Q: What chemical problem does this site pose for a binder?

A: The target, a DUF4198 domain-containing protein from Comamonas, presents a strand whose backbone offers hydrogen bonds, alongside nonpolar side chains and neighboring loops. A binder has to pair with that backbone while fitting its own side chains to the uneven surface beside it. All structures and outcomes here are computed, and none is measured.

Q: The target sequence is: MQADGKSLPIQTAINHIVVPKPFSDLRFSATGFDDGVLTYYQARYGRQDIQARNDLELVPIHPDGNTFRLIFKGRAVAASQVNIETGEGWRRSLTPSKDGTVSFTPSFPGLYVLEVSARVNDAVVAVGGKKYSDVRYTATLSFIVPQQEGR

The starting minibinder, 65 residues long, is: MRRFKFSLSHKDRRVEANAEVDENDILTIRRPSGEVLHTVSAKGLSNEEVFSIYRQVLENVMANE

Predicted structure:
Amino acid sequence: MQADGKSLPIQTAINHIVVPKPFSDLRFSATGFDDGVLTYYQARYGRQDIQARNDLELVPIHPDGNTFRLIFKGRAVAASQVNIETGEGWRRSLTPSKDGTVSFTPSFPGLYVLEVSARVNDAVVAVGGKKYSDVRYTATLSFIVPQQEGR
Amino acid sequence: MRRFKFSLSHKDRRVEANAEVDENDILTIRRPSGEVLHTVSAKGLSNEEVFSIYRQVLENVMANE
């Protein structure tokens, strides 16, 4: 399986209204069936659980850490890039290190959203009596970086 | 017709539902059993607003079960 590293709009939208609830590691999945395309939208809020539970998921190496690995169906996979955006609209791309992890150092407190997309090569997936050869995944991971208390 | 299957998971709990938007832009969200959980007009709603409705419906179900 290859991750083609591509975009965006629905997964960012799913996580853009993260209403505070006493949840950690809340996962939302949607499957869209449109115009011969099968799309899996997989969002996660929180970075405490180090196990992946969605099919495509960025997971922290350590609970609440800033280093992540991409997991597809239980296996670590390489991403070409991971997009990161803040609630203030700041945006950049992260390139994985040699060990397949992505890291960042938060410059500001607030909402952070990481995003990765993949298209499954040579897919044949049957759902609801229909076969799809254009199968796409989009995964997001969002969390709040807390404000630093008085230093 | 646009169709979605979605779920919300927290710890060991999982809630699933299906959604359809018909030709009149009416969003209907149902349990897998067919029980209607929510019906609302999706006319003029962005994708973000529609998916936020899905999430809120499932959060309410999870909180009440």
């Amino acid at each position: 399986m290859q991750a083609d590293g591509k975009s965006l709009p629905i997964q960012t939208a799913i996580n853009h209204i993260v209403v505070p609830k006493p949840f950690s590691d809340l996962r939302f999945s949607a499957t869209g069936f449109d115009d011969g395309v099968l799309t899996y939208y997989q969002a996660r809020y929180g970075r405490q659980d180090i196990q992946a539970r969605n099919d495509l998921e960025l997971v922290p190496i350590h609970p609440d850490g800033n280093t992540f690995r991409l997991i597809f169906k239980g296996r670590a996979v390489a991403a070409s890039q991971v997009n990161i955006e803040t609630g203030e609209g700041w945006r950049r791309s992260l390139t994985p290190s040699k060990d397949g992890t992505v890291s960042f150092t938060p410059s500001f407190p607030g909402l952070y959203v990481l995003e990765v997309s993949a298209r499954v090569n040579d897919a044949v997936v049957a759902v609801g009596g229909k076969k799809y050869s254009d199968v796409r995944y989009t995964a997001t991971l969002s969390f709040i970086v807390p404000q630093q208390e008085g230093r | 017709m646009r169709r979605f299957k979605f779920s919300l998971s927290h710890k060991d709990r999982r809630v699933e539902a299906n959604a359809e938007v018909d030709e009149n832009d009416i969003l209907t969200i149902r349990r897998p059993s067919g029980e209607v959980l929510h019906t609302v007009s999706a006319k003029g709603l962005s994708n973000e607003e529609v998916f936020s409705i899905y999430r809120q419906v499932l959060e309410n179900v999870m909180a009440n079960e």

How do they meet?

A: The binder's first strand runs along the target strand, with binder K5, S7 and S9 making backbone hydrogen bonds to target T31, S29 and R27. Binder F6 and L8 cover target L26, F28 and A30, and the binder's first helix reaches F28 and the loops. Each step changes the incumbent, the best design so far, and is compared with it.

Q: What does S7I+E48R+R55I do?

A: It ranks about the same, so the starting design stays. Binder position 7 keeps its backbone bond to target S29. On the helix, R48 lacks the contact E48 has with target A13, while I55 touches target F28 as the arginine does. The changes could be individually neutral or could offset one another.

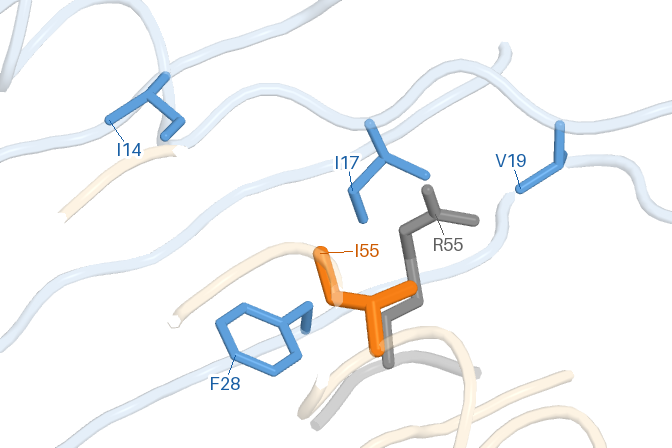
R55I is shown near target I14, I17, V19 and F28, with the old side chain gray, the new one orange and target residues blue. These views use one predicted model apiece and draw its polar contacts as dashes; the description keeps to bonds found in a majority of the models.

Q: And L8E, on the first strand?

A: Computed binding goes down, and leucine stays. Binder L8 rests against target L26 and F28, whereas the glutamate variant cannot be placed reliably on the target. The likely cost is burying a charge against nonpolar side chains.

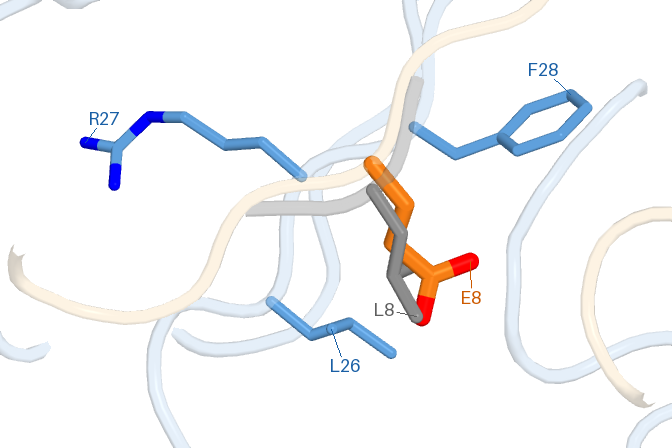
L8E is shown with target L26, R27 and F28.

Q: What happens with F51V, in the first helix?

A: The design is predicted to bind far better and becomes the incumbent. Binder F51 touches target I10 and I14, but V51 meets F28, A30 and Y41. Other contacts appear along the helix: binder N47 hydrogen-bonds to target D34, binder E48 meets target Y41, and binder R55 hydrogen-bonds to target N15. The smaller side chain seems to let the helix settle against the target's strands.

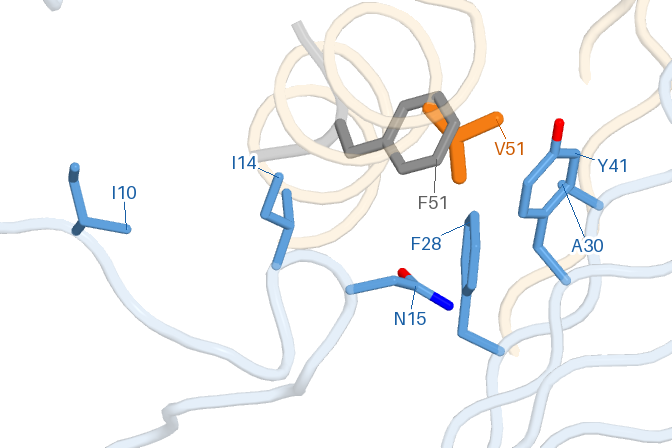
F51V is shown among target I10, I14, F28, A30 and Y41.

Q: How does V51S fare?

A: It ranks far worse and is dropped. Where valine contacts target F28, A30 and Y41, the serine variant has no dependable bound arrangement. Small size alone appears insufficient, probably because a hydroxyl is a poor substitute for valine's nonpolar surface.

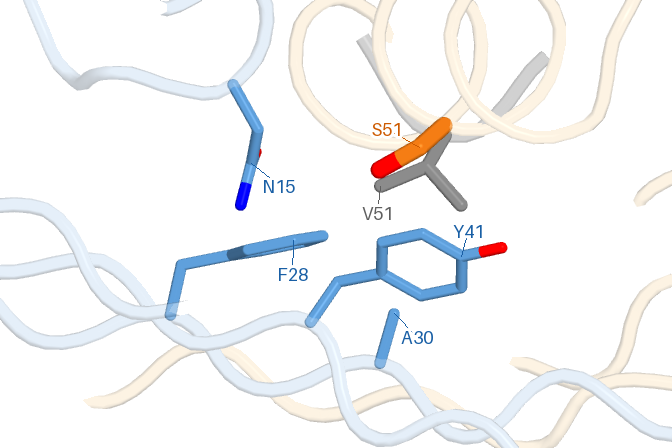
V51S is laid onto the earlier design's pose beside target N15, F28, A30 and Y41.

Q: What about N47V, a turn earlier in that helix?

A: The modelled interaction gets much weaker, so N47 remains. The asparagine's hydrogen bond to target D34 is one that valine's side chain cannot make, and V47 finds no lasting partner. Binder R2, E48 and V51 also lose their respective contacts with target D34, Y41 and A30. That suggests the bond helps position this whole end of the interface.

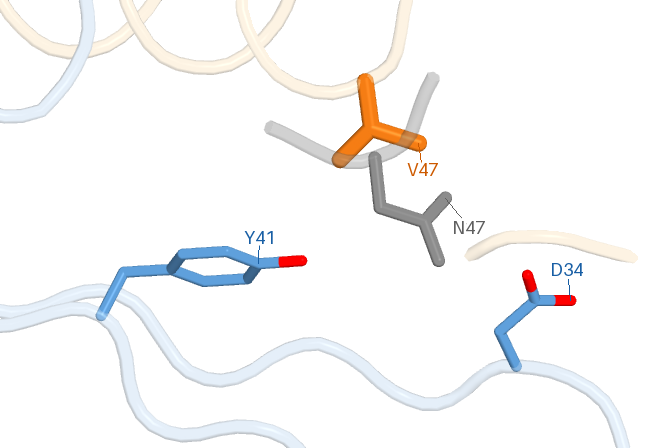
N47V is shown with target D34 and Y41.

Q: And V51R?

A: It comes out far behind in the prediction, and valine is retained. The fit against target F28, A30 and Y41 gives way to an uncertain placement of the binder. Arginine is long and charged, and the variants at binder position 51 together point to a space suited to something compact and nonpolar.

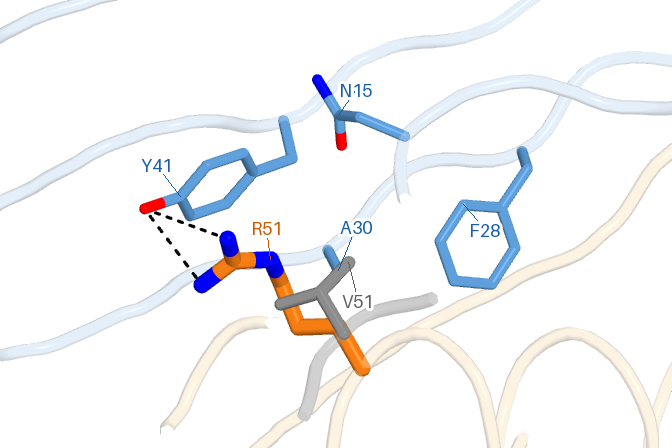
V51R is shown with target N15, F28, A30 and Y41.

Q: What does V40Y do, over on the fourth strand?

A: Computed binding goes up, and Y40 joins V51 in the incumbent. Neither valine nor tyrosine here touches the target consistently, so the contacts do not explain the gain. An effect on the binder's own fold is possible.

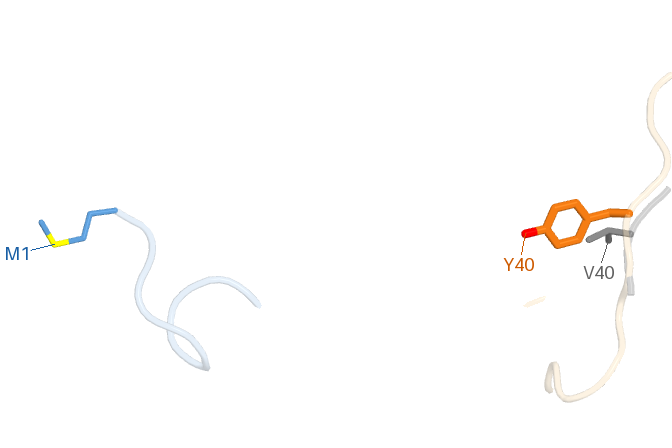
V40Y is shown with target M1.

Q: Back on the first strand, how does F6W rank?

A: Far worse, so it is not carried forward. Tryptophan lies against target F28 and A30 just as phenylalanine does, and the partners alone give no explanation. Its larger ring system may crowd the space where the two strands pair.

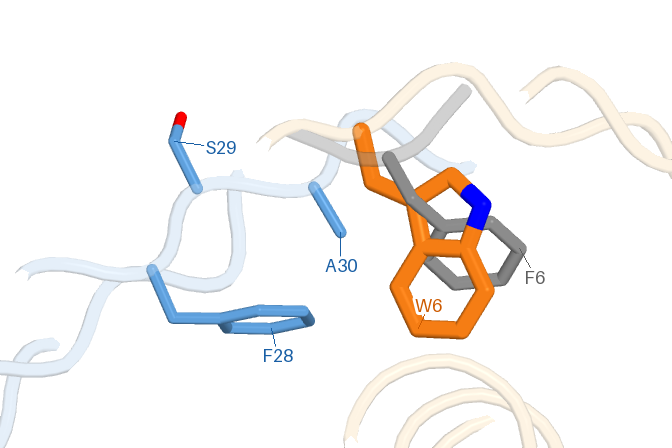
F6W is shown beside target F28, S29 and A30.

Q: What comes of R55N, in the first helix?

A: The design is predicted to bind worse, and R55 stays. In the incumbent, this arginine hydrogen-bonds to target N15 and the backbone of I14 and H16, while lying against H16, I17 and F28. Asparagine keeps the bonds to N15 and H16 and the F28 contact, but loses the rest. Binder E59 gains a contact with target I17, yet the shorter side chain at 55 apparently engages too little of the loop.

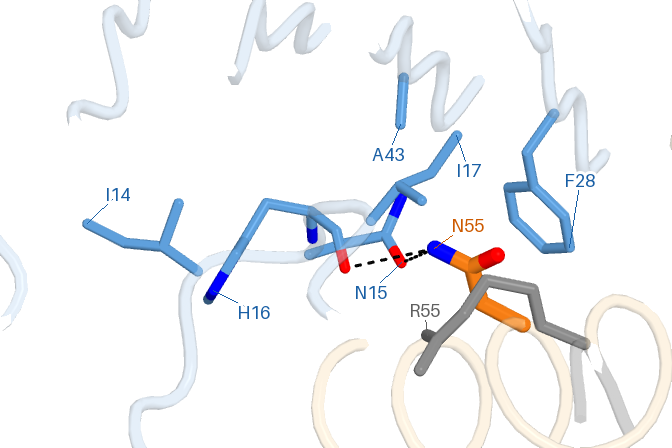
R55N is shown with target I14, N15, H16, I17 and F28.

Q: And F4I?

A: Computed binding falls sharply, so F4 is kept. This first-strand phenylalanine lies over target G32, whereas isoleucine contacts T31. Binder R2 loses target D34, and binder R3 loses both its packing and its backbone bond with target F33. Glycine leaves room for a ring to lie close to the backbone, which may hold the end of the binder strand in place.

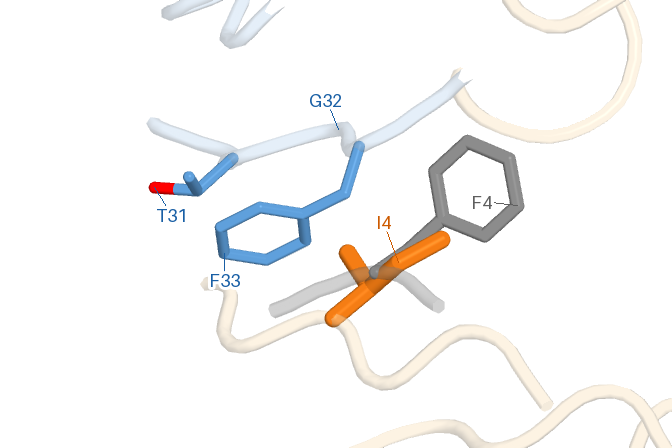
F4I is shown with target T31, G32 and F33.

Q: What about the neighboring change, R3L?

A: It ranks far worse and is set aside. Leucine preserves both the backbone bond and the packing with target F33. The losses lie elsewhere: binder K5 leaves F33, binder S52 loses a hydrogen bond to the backbone of target I14, and binder R55 loses one to target N15. The binder may shift as a whole, though the local contacts do not show why.

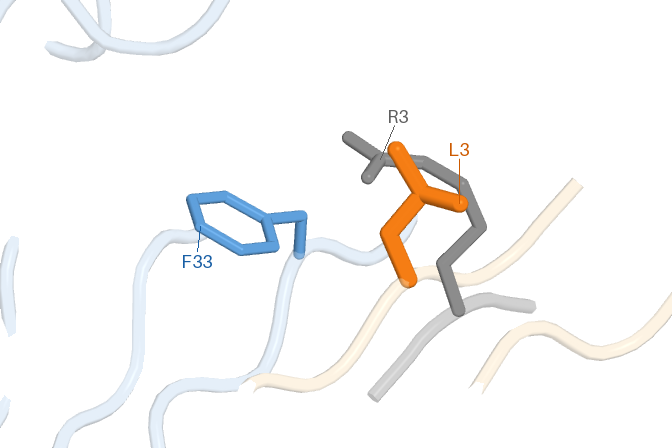
R3L is shown beside target F33.

Q: How does E59I do, further along the first helix?

A: The modelled interaction gets stronger, and I59 enters the incumbent. Glutamate touches target V19, while isoleucine reaches both V19 and L26. A branched hydrocarbon plausibly suits these nonpolar neighbors better than a carboxylate does. The gain comes despite the loss of the bond from binder S52 to the backbone of target I14.

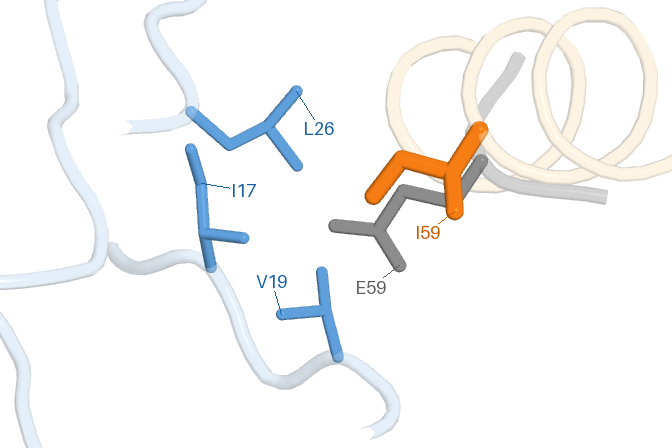
E59I is shown with target I17, V19 and L26.

Q: What is the result of R2H?

A: It comes out behind in the prediction, leaving R2 in place. At the start of the binder strand, arginine lies against target D34, but histidine only grazes target F33. Arginine's reach and positive charge probably make it the better neighbor for an aspartate.

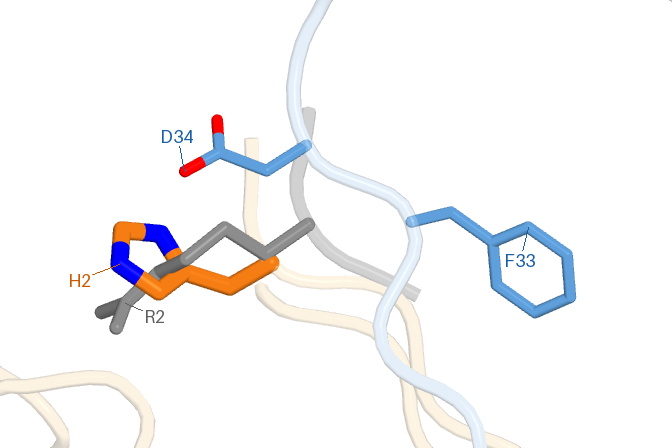
R2H is shown with target F33 and D34.

Q: And the combined step K5E+F6A+Y54I?

A: It is predicted to bind better, and all three changes are carried forward. Binder position 5 keeps its backbone bond to target T31 and its contact with F33, and A6 still meets target F28 and A30. Helix position 54, which touches F28 in the starting design, has no persistent target contact just before or after this step. Binder V51 loses target A30, and binder S52 loses target I14. Reduced bulk may ease the fit, but the contacts do not account for the gain, and this step cannot assign it to any one change.

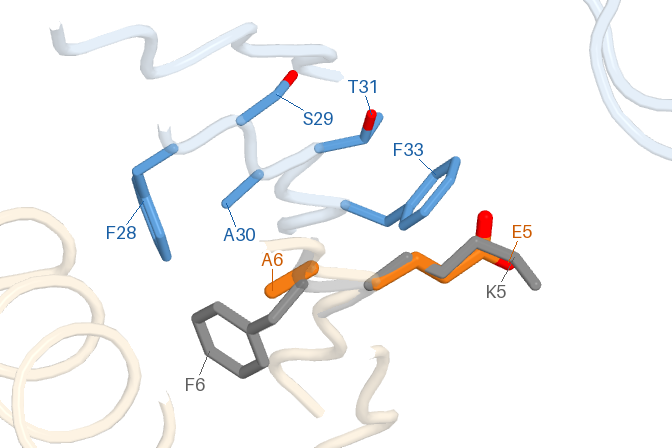
K5E+F6A is shown with target F28, S29, A30, T31 and F33.

Q: What does F4L do?

A: Computed binding is essentially level, so the incumbent keeps F4. Leucine covers target G32 as phenylalanine does, although binder R2 and N47 lose their contacts with target D34. A ring therefore seems unnecessary. Isoleucine may fare worse because it branches next to the backbone, though that step starts from a different incumbent.

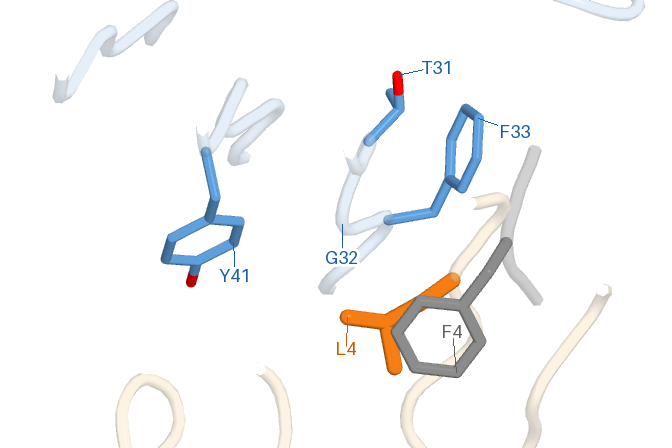
F4L is shown with target T31, G32, F33 and Y41.

Q: How about S7L?

A: The ranking holds steady, and serine stays. Either residue at this binder position makes the backbone bond to target S29. That bond needs no particular side chain, which fits the tolerance of isoleucine in the first step.

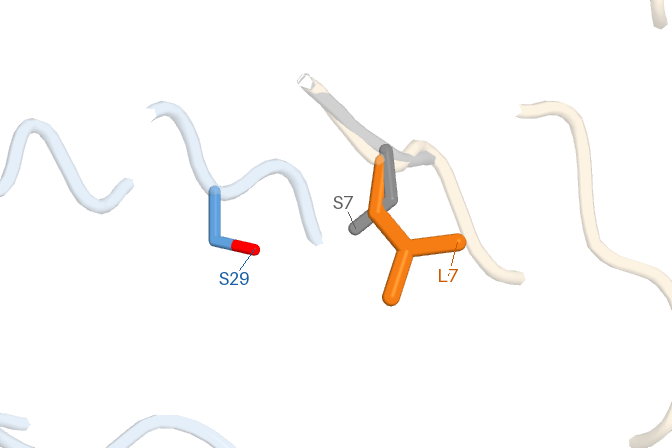
S7L is shown beside target S29.

Q: And E5K, which restores the lysine?

A: The modelled interaction is about unchanged, and E5 remains. Both residues make the backbone bond to target T31 and touch F33, so the sign of the charge seems to matter little. The earlier combined gain thus probably comes from F6A, Y54I or the two together.

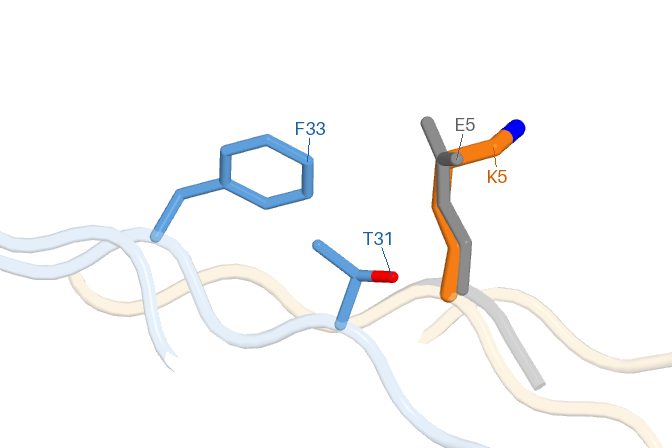
E5K is shown with target T31 and F33.

Q: Where does that leave the incumbent?

A: The best design overall carries K5E+F6A+V40Y+F51V+Y54I+E59I. It ranks far better than the start, and its interface is predicted with confidence. Its sequence is: MRRFEASLSHKDRRVEANAEVDENDILTIRRPSGEVLHTYSAKGLSNEEVVSIIRQVLINVMANE

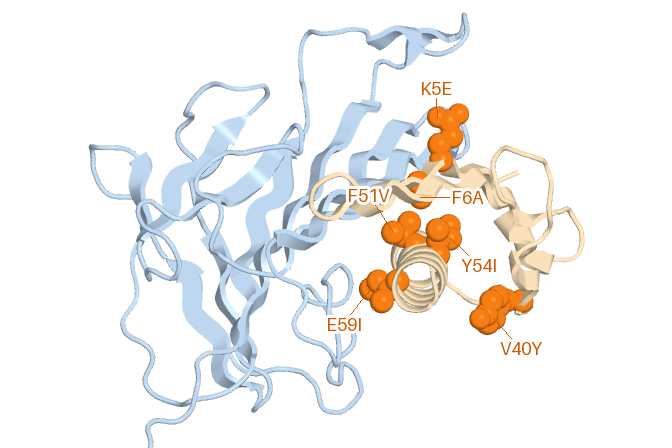
The whole final complex is shown with the target pale blue, the binder pale orange and side chains that differ from the start as orange spheres.

Q: What does this target want from a binder?

A: The predictions favor a binder strand paired through its backbone with target R27, S29, T31 and F33. Along it, they favor arginine at positions 2 and 3, phenylalanine or leucine at 4 over target G32, and leucine at 8 against target L26 and F28. Alanine suffices at 6, at least alongside I54, while 5 and 7 tolerate the alternatives tried.

On the helix, they favor a compact nonpolar residue at 51, the site of the largest computed gain, against target F28 and Y41. Around it, they prefer binder N47 bonding to target D34, the long R55 engaging the target loop from I14 to I17, and nonpolar I59 beside target V19. Binder Y40 is also favored, for no reason evident at the interface.

They disfavor charge at binder position 8, bulky or polar residues at 51, tryptophan at 6, isoleucine at 4, and replacements that give up hydrogen bonds at 47 or 55.